# A nanobody against a DUF2383 domain-containing protein

A lysine projects from the helical face of the target, a DUF2383 domain-containing protein from Bacteroidota. The starting nanobody meets it with a salt bridge, a backbone hydrogen bond and an aromatic ring, while CDR2 and the framework rest on target leucines.

Target: MKYTKEVSEKLNDLLTKNYDAEAGYKLAKDKVNSSRIKDFFTDQAQERYNFGHELKEEIRNYGESPDKGTSLKGDAHRTWMKFKSAFSTNNEEAILEEAIRGEKTALEEYNSIISETALPPSTKNMLTSHRNTILNSLSRVTAMEEIA

Starting binder: EVQLVESGGGVVQPGGSLRLSCAASGFTLSDYVSYWYRQAAGIERELIAYISKDGSTAYVDSVKGRFTISRDNSENTMYLQMNSLRAEDTGLYYCARDLTPSEQPRRRRSRGFHWGQGTLVTVSS

Folding the sequences together gives this model.
Amino acid sequence: MKYTKEVSEKLNDLLTKNYDAEAGYKLAKDKVNSSRIKDFFTDQAQERYNFGHELKEEIRNYGESPDKGTSLKGDAHRTWMKFKSAFSTNNEEAILEEAIRGEKTALEEYNSIISETALPPSTKNMLTSHRNTILNSLSRVTAMEEIA
Amino acid sequence: EVQLVESGGGVVQPGGSLRLSCAASGFTLSDYVSYWYRQAAGIERELIAYISKDGSTAYVDSVKGRFTISRDNSENTMYLQMNSLRAEDTGLYYCARDLTPSEQPRRRRSRGFHWGQGTLVTVSS
């Protein structure tokens, strides 16, 4: 497989997961009452949208085609299903705990790809920036005290 | 019994260094993602550093270039080397690891972590 195609497939995996995360945070903000938590979820949705945009640009720079939508039925679906399941309890603590789990998963996924030896410097720098934002997001969500 | 015990905190001058230890028992530390958090008085806990199962590390901007997380698998111990310490680094330092799926139902209030008890670092002139 061509090197640019292999890297682009990994970037497309991240693109799909970021759009799934964006969608998840958009839905979750309507299921919580705390304005602090609503604002945090709004911020995360915007950041994941921005990550998606940057990933699409990088994929196009490799001469490849970005994927067009979310994948709520694949491996990202498993994370997303637990998030949606927490909505039915109407329990802000459960929703926050699933957000923490989602951020931990995202952190591991980014770190795994960043540690691969074949990434060009520009791609590695972009993914490192995303990963560092996810670290800050995990710190913020961990600090959210229970509201219910 | 799963335990994480931090040590190495103390009083240090600005610009000084400390090395914190996090000794793990009841589990193999390298099987988990592990973290350092800190908490200043009146402030919520802050994630500062992370080490993955494969040893990859990441840091928040406020400590990047000054702090180094590492792991010694033969001692089942994680470390935080803190250099160029500043007054704003004062606080209680916690190590943490992820909960397993089987642990999560019993520890919902932990936000998905096993926490240590903390070790106090004071940076003052």
């Amino acid at each position: 497989m061509k090197y640019t195609k292999e890297v682009s497939e990994k970037l497309n995996d991240l693109l799909t997961k970021n759009y799934d995360a964006e969608a998840g945070y958009k839905l979750a903000k309507d299921k919580v009452n705390s304005s602090r938590i609503k604002d945090f979820f709004t911020d995360q949705a915007q950041e994941r949208y921005n990550f998606g945009h940057e990933l699409k640009e990088e994929i196009r720079n490799y001469g490849e085609s970005p994927d067009k939508g979310t994948s709520l039925k694949g491996d990202a679906h498993r994370t997303w299903m637990k998030f949606k399941s927490a909505f039915s309890t109407n329990n802000e603590e459960a929703i926050l705990e699933e957000a923490i789990r989602g951020e931990k998963t995202a952190l591991e996924e980014y770190n795994s790809i960043i540690s691969e030896t074949a990434l060009p410097p520009s791609t590695k720098n972009m993914l490192t920036s995303h990963r560092n934002t996810i670290l800050n997001s995990l710190s913020r969500v961990t600090a959210m005290e229970e509201i219910a | 019994e799963v335990q994480l015990v931090e040590s190495g905190g103390g009083v240090v001058q600005p610009g000084g260094s400390l090395r914190l230890s996090c000794a793990a028992s009841g589990f193999t530390l390298s099987d988990y993602v592990s973290y350092w958090y800190r908490q200043a008085a009146g402030i919520e806990r802050e994630l500062i550093a992370y080490i993955s199962k494969d040893g990859s590390t990441a840091y928040v901007d406020s400590v990047k270039g000054r702090f180094t997380i590492s792991r010694d698998n033969s001692e089942n111990t994680m470390y935080l080397q803190m250099n160029s310490l500043r007054a704003e680094d004062t606080g209680l330092y916690y190590c943490a690891r992820d909960l397993t799926p089987s642990e999560q139902p019993r520890r919902r209030r932990s936000r998905g972590f096993h926490w240590g008890q903390g070790t106090l670092v004071t940076v003052s002139s």

All structures and outcomes here are computed rather than measured, so each statement about binding is a prediction from a modelled interface. Numbering is sequential along each chain, not by an antibody scheme, and every edit is in the binder.

## CDR3 and the target glutamates

Applied to the starting design, R111I in CDR3 is predicted to disfavor binding. Like the arginine, the isoleucine lies against target E145. It also reaches target E97, and binder V60 gains contact with target L135, but binder R108 loses its packing against E97. Removing a positive charge beside these glutamates is the likely cost.

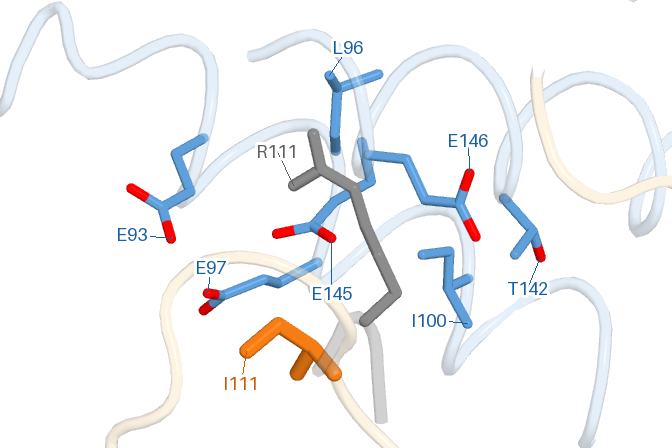
R111I near target E97, E145 and E146, with the old side chain gray, the new one orange and target residues blue. Throughout, dashed lines are the polar contacts of just the one model drawn; the description keeps to bonds found in a majority of the models.

## CDR1, CDR2 and the target leucines

Modelling S52R with Y59F, both in CDR2, suggests far poorer binding. Beforehand, binder S52 only grazes target N111, and binder Y59 brushes target N132 and L135. The variant cannot be placed reliably on the target. Arginine may crowd the serine's space, but the two effects cannot be separated.

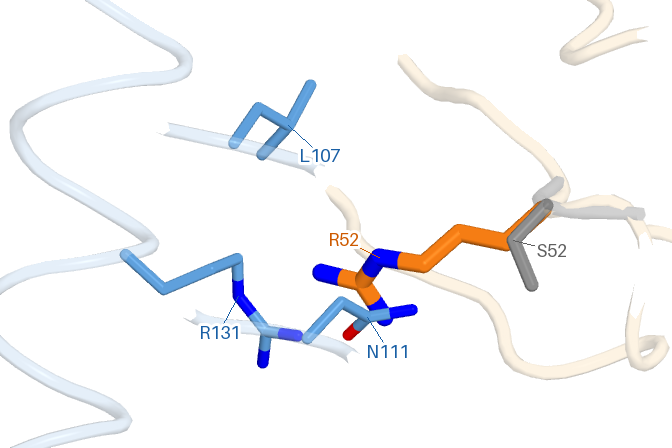
S52R laid onto the earlier design's pose, with target L107, N111 and R131.

For the binder carrying Y35Q in CDR1, predicted association is strongly disfavored relative to the running best. The tyrosine makes only glancing contact with target K104 and L138, and the variant has no dependable pose. Such light contacts do not explain the loss, though the ring may support neighboring binder residues.

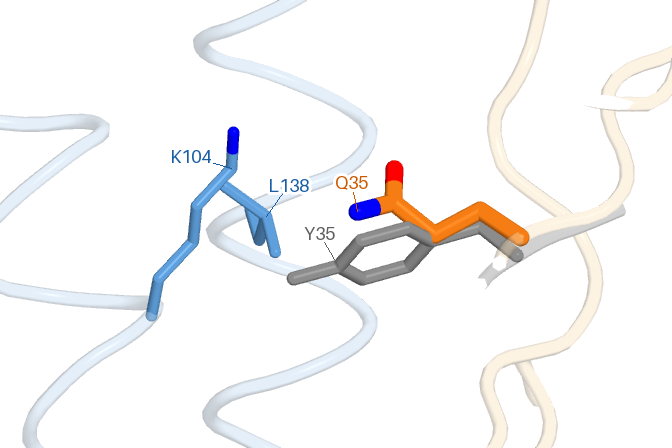
Y35Q with target K104 and L138.

Introducing Y50E in CDR2 is expected to lower binding sharply. The tyrosine rests on target L107, N111 and L135, whereas glutamate yields no convincing complex. A carboxylate probably suits neither the leucines nor the nearby target E108.

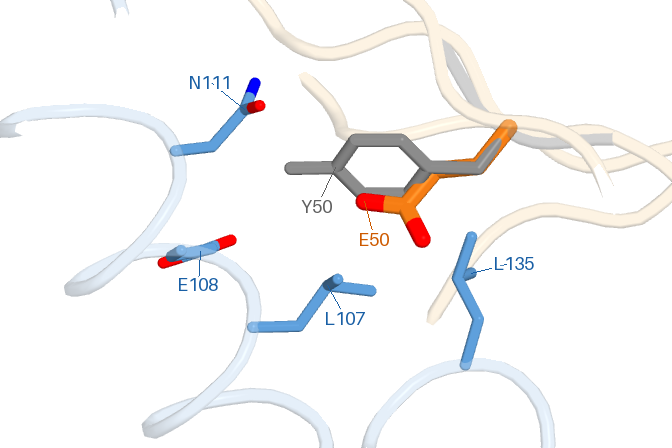
Y50E laid onto the earlier design's pose, with target L107, E108, N111 and L135.

A58Y in CDR2, paired with R109D in CDR3, greatly weakens predicted binding. Binder A58 sits against target R131 and L135, and binder R109 skims target E93 and E97. After the edits, the placement is uncertain. Crowding at position 58, charge repulsion at 109, or both could be responsible.

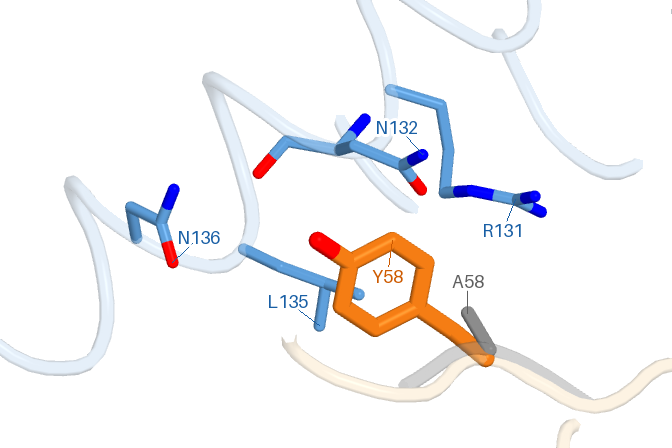
A58Y laid onto the earlier design's pose, with target R131, N132, L135 and N136.

## CDR3 at target K104

Applied to the running best, still the starting design, F113Y is predicted to favor binding. The ring stays against target K104 and now also hydrogen bonds to it, while binder V60 gains contact with target L135. The hydroxyl plausibly adds a polar partner without sacrificing packing. F113Y is carried forward.

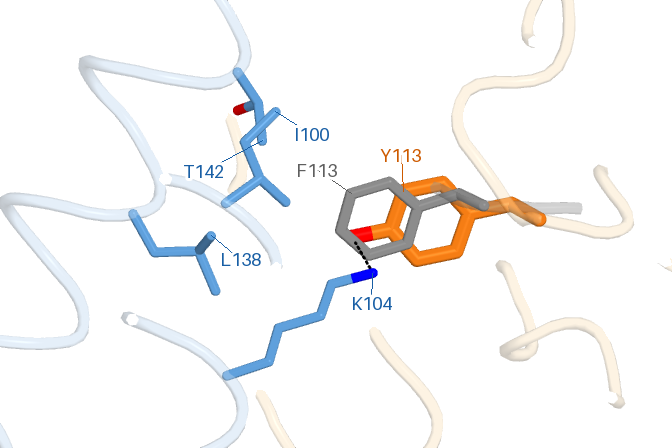
F113Y with target I100, K104, L138 and T142.

## The surface around target L135

Modelling Y35F with Y50W suggests better binding. Binder F35 settles against target L138, where the tyrosine only grazes target K104. Binder W50 gives up the hydrogen bonds that Y50 makes to target E108 and N111 in the running best, but covers target L107, N111 and L135 and takes over from binder A58 against target R131. Nearby, binder S52 gains a hydrogen bond to target N111, and binder S56 to target N111 and S115. This variant alone cannot apportion the credit, and both edits are carried forward.

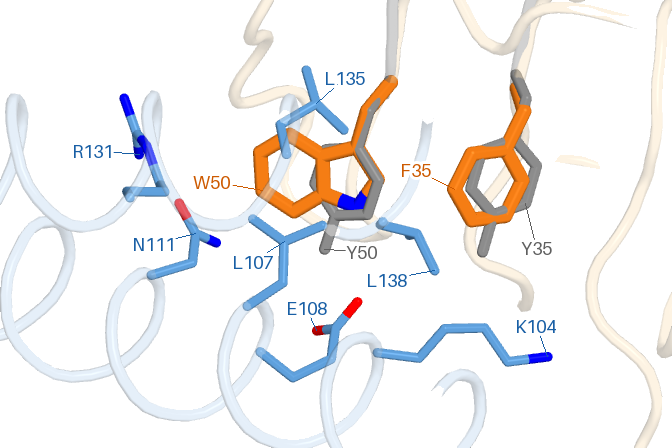
Y50W and Y35F with target K104, L107, N111, R131, L135 and L138.

For the binder carrying A58I, computed association is strongly disfavored. The alanine now lies just within reach of target R131 and L135, and isoleucine leaves no reliable pose. A branched side chain may not fit beside binder W50, consistent with the earlier loss when A58Y accompanies R109D.

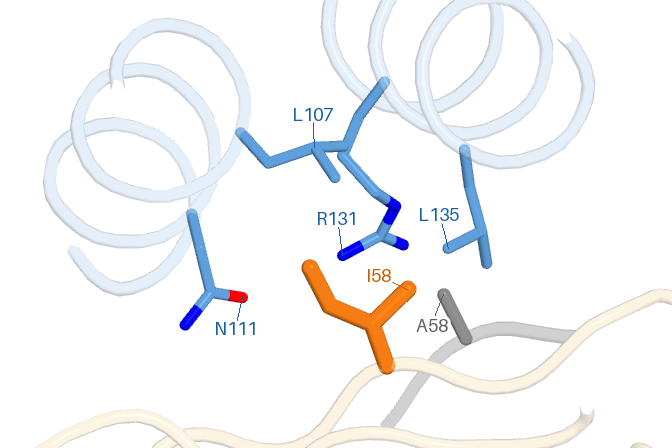
A58I with target L107, N111, R131 and L135.

Introducing the reversion W50Y is expected to lower binding greatly. Tyrosine keeps contact with target L107 and N111 and hydrogen bonds to target E108, but lets go of target R131 and L135. Farther away, binder E44 loses target E146 and I147, and binder R45 loses its backbone hydrogen bond to E146. Gains such as a hydrogen bond from binder Y37 to target T142 do not compensate. With binder F35 unchanged, this points to tryptophan as the useful half of the earlier pair.

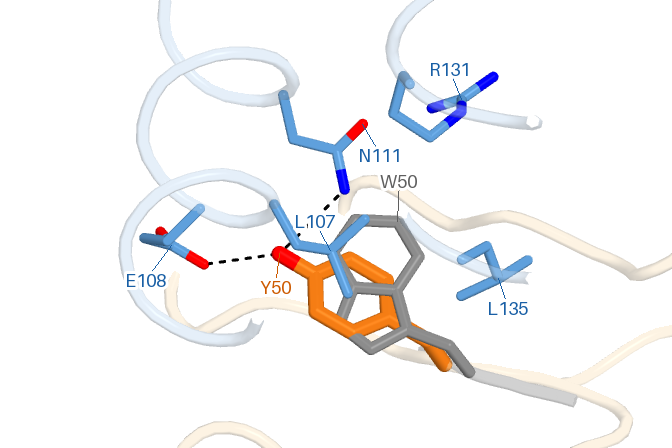
W50Y with target L107, E108, N111, R131 and L135.

At the same position, W50H severely weakens predicted binding. The tryptophan's spread across target L107, N111, R131 and L135 gives way to an uncertain placement. Histidine is aromatic, but probably too small and polar for this patch.

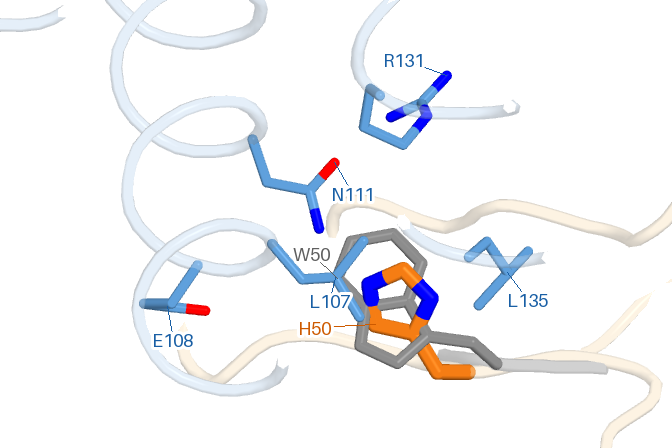
W50H with target L107, E108, N111, R131 and L135.

## Around target K104, N111 and S115

Applied to the running best, D98W in CDR3 is predicted to disfavor binding heavily. The aspartate lies against target K104 and forms a salt bridge with it, while the variant gives no credible complex. Tryptophan cannot supply that charge pair, and its bulk may add to the cost.

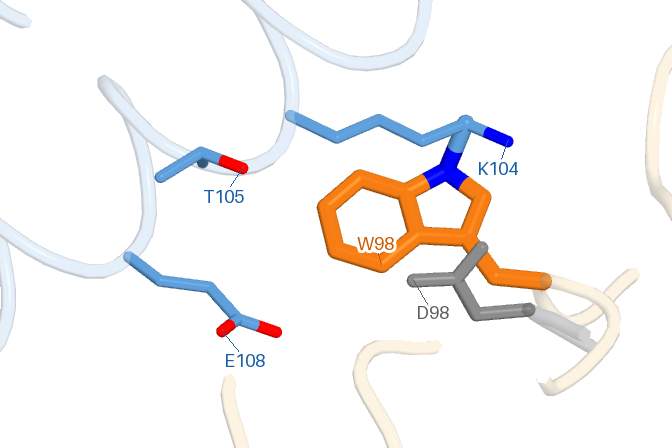
D98W with target K104, T105 and E108.

Modelling S56D in CDR2 suggests much poorer binding. Serine hydrogen bonds to target N111 and S115, but aspartate keeps only N111. The bonds from binder S52 to target N111 and binder D54 to target S115 also vanish, as does binder E44's contact with target E146. Another carboxylate so close to D54 may unsettle the loop.

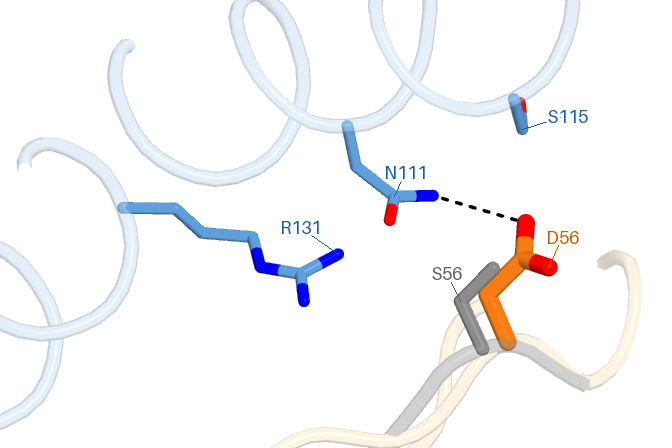
S56D with target N111, S115 and R131.

For the binder carrying S56Y, predicted association falls far below that of the running best. The ring leans on target N111 and S115 without hydrogen bonding to either, and binder D54 again loses its bond to S115. Packing seems a poor substitute on this polar patch.

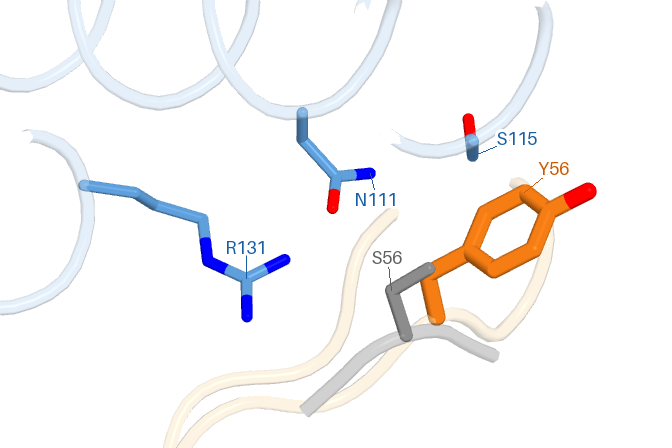
S56Y with target N111, S115 and R131.

## Binder positions 50 and 35

Introducing W50Q is expected to lower binding steeply. No trustworthy pose replaces the tryptophan's contacts with target L107, N111, R131 and L135. Like glutamate and histidine, glutamine presumably offers too little nonpolar surface.

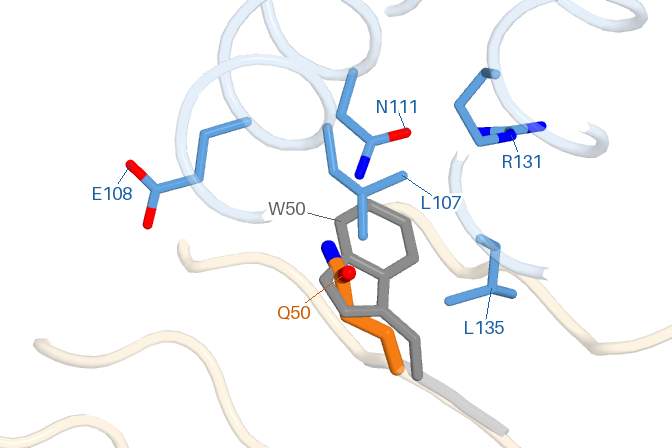
W50Q with target L107, E108, N111, R131 and L135.

In CDR1, the reversion F35Y strengthens predicted binding. The tyrosine gives up packing against target L138 and only brushes target K104, and binder Y37 no longer rests on target T142. However, binder Y113 recovers its hydrogen bond to K104, absent in the F35 design. The benefit may be indirect, since Y35's own contacts do not explain it. F35Y is carried forward.

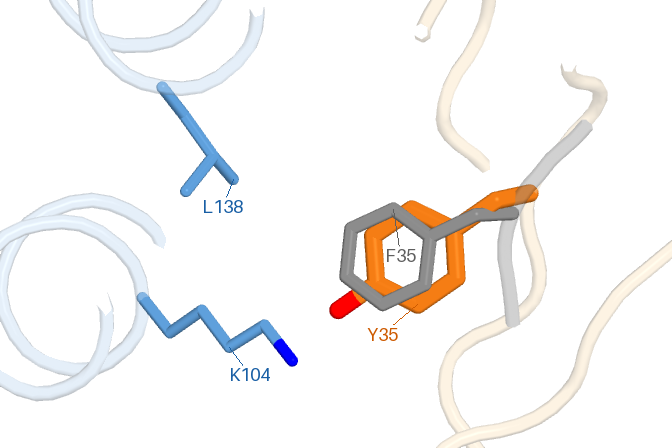
F35Y with target K104 and L138.

## The CDR3 loop

Applied to the running best, R107H with Y113D is predicted to be roughly binding-neutral. Binder R107 skims target E97 and binder Y113 touches and hydrogen bonds to target K104, but neither replacement holds a lasting contact. Binder R111 also loses target E146. The contacts do not explain this tolerance, although aspartate might retain some distant attraction to the lysine. Neither edit is kept.

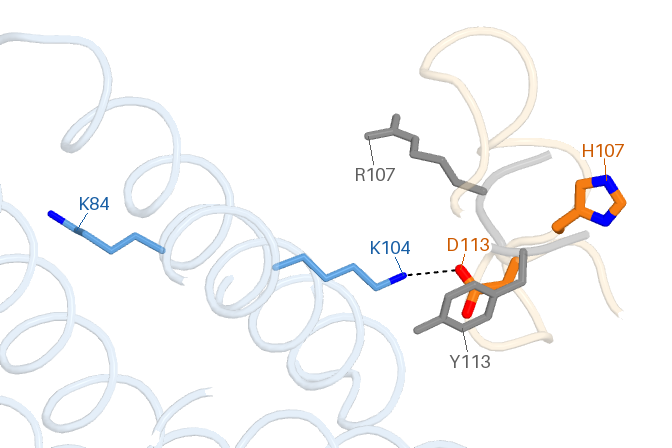
Y113D and R107H with target K84 and K104.

## The whole interface

The overall best carries Y50W and F113Y, with position 35 back at tyrosine. Its predicted binding is far better than the starting design's, and its interface is modelled with confidence.

Final binder: EVQLVESGGGVVQPGGSLRLSCAASGFTLSDYVSYWYRQAAGIERELIAWISKDGSTAYVDSVKGRFTISRDNSENTMYLQMNSLRAEDTGLYYCARDLTPSEQPRRRRSRGYHWGQGTLVTVSS

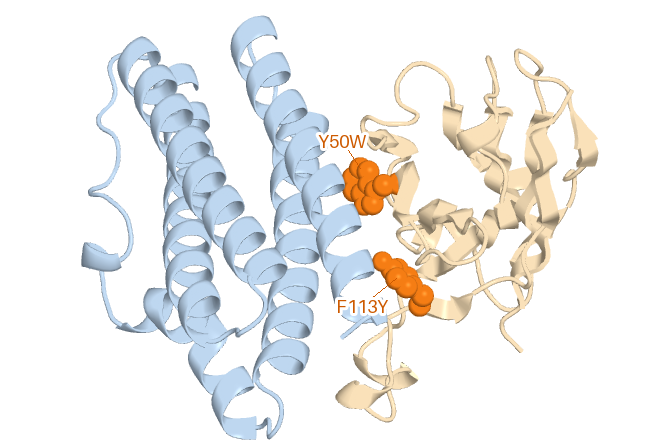
The final complex, with the target pale blue, the binder pale orange and the Y50W and F113Y side chains as orange spheres.

The predictions favor a broad aromatic side chain at binder position 50, with tryptophan spanning target L107, N111, R131 and L135. Beside it, binder S52, D54 and S56 supply hydrogen bonds to the target's N111 and S115 patch. At target K104, they favor aspartate at binder position 98 and tyrosine over phenylalanine at 35 and 113, though Y113 appears replaceable when Y113D accompanies R107H.

The framework, untested by edits, completes the modelled interface. Binder L47 covers target L135, L138 and S139, binder V60 and D61 meet target N136, and binder E44 and R45 engage the region around target E146.

The predictions argue against smaller or more polar residues at binder position 50, glutamine at 35, aspartate or tyrosine at 56, added bulk at 58, and hydrophobic replacements for D98 or R111. Overall, they favor a binder that covers the target's leucines broadly, meets its polar patch with short hydrogen-bonding side chains, and keeps complementary charges in CDR3.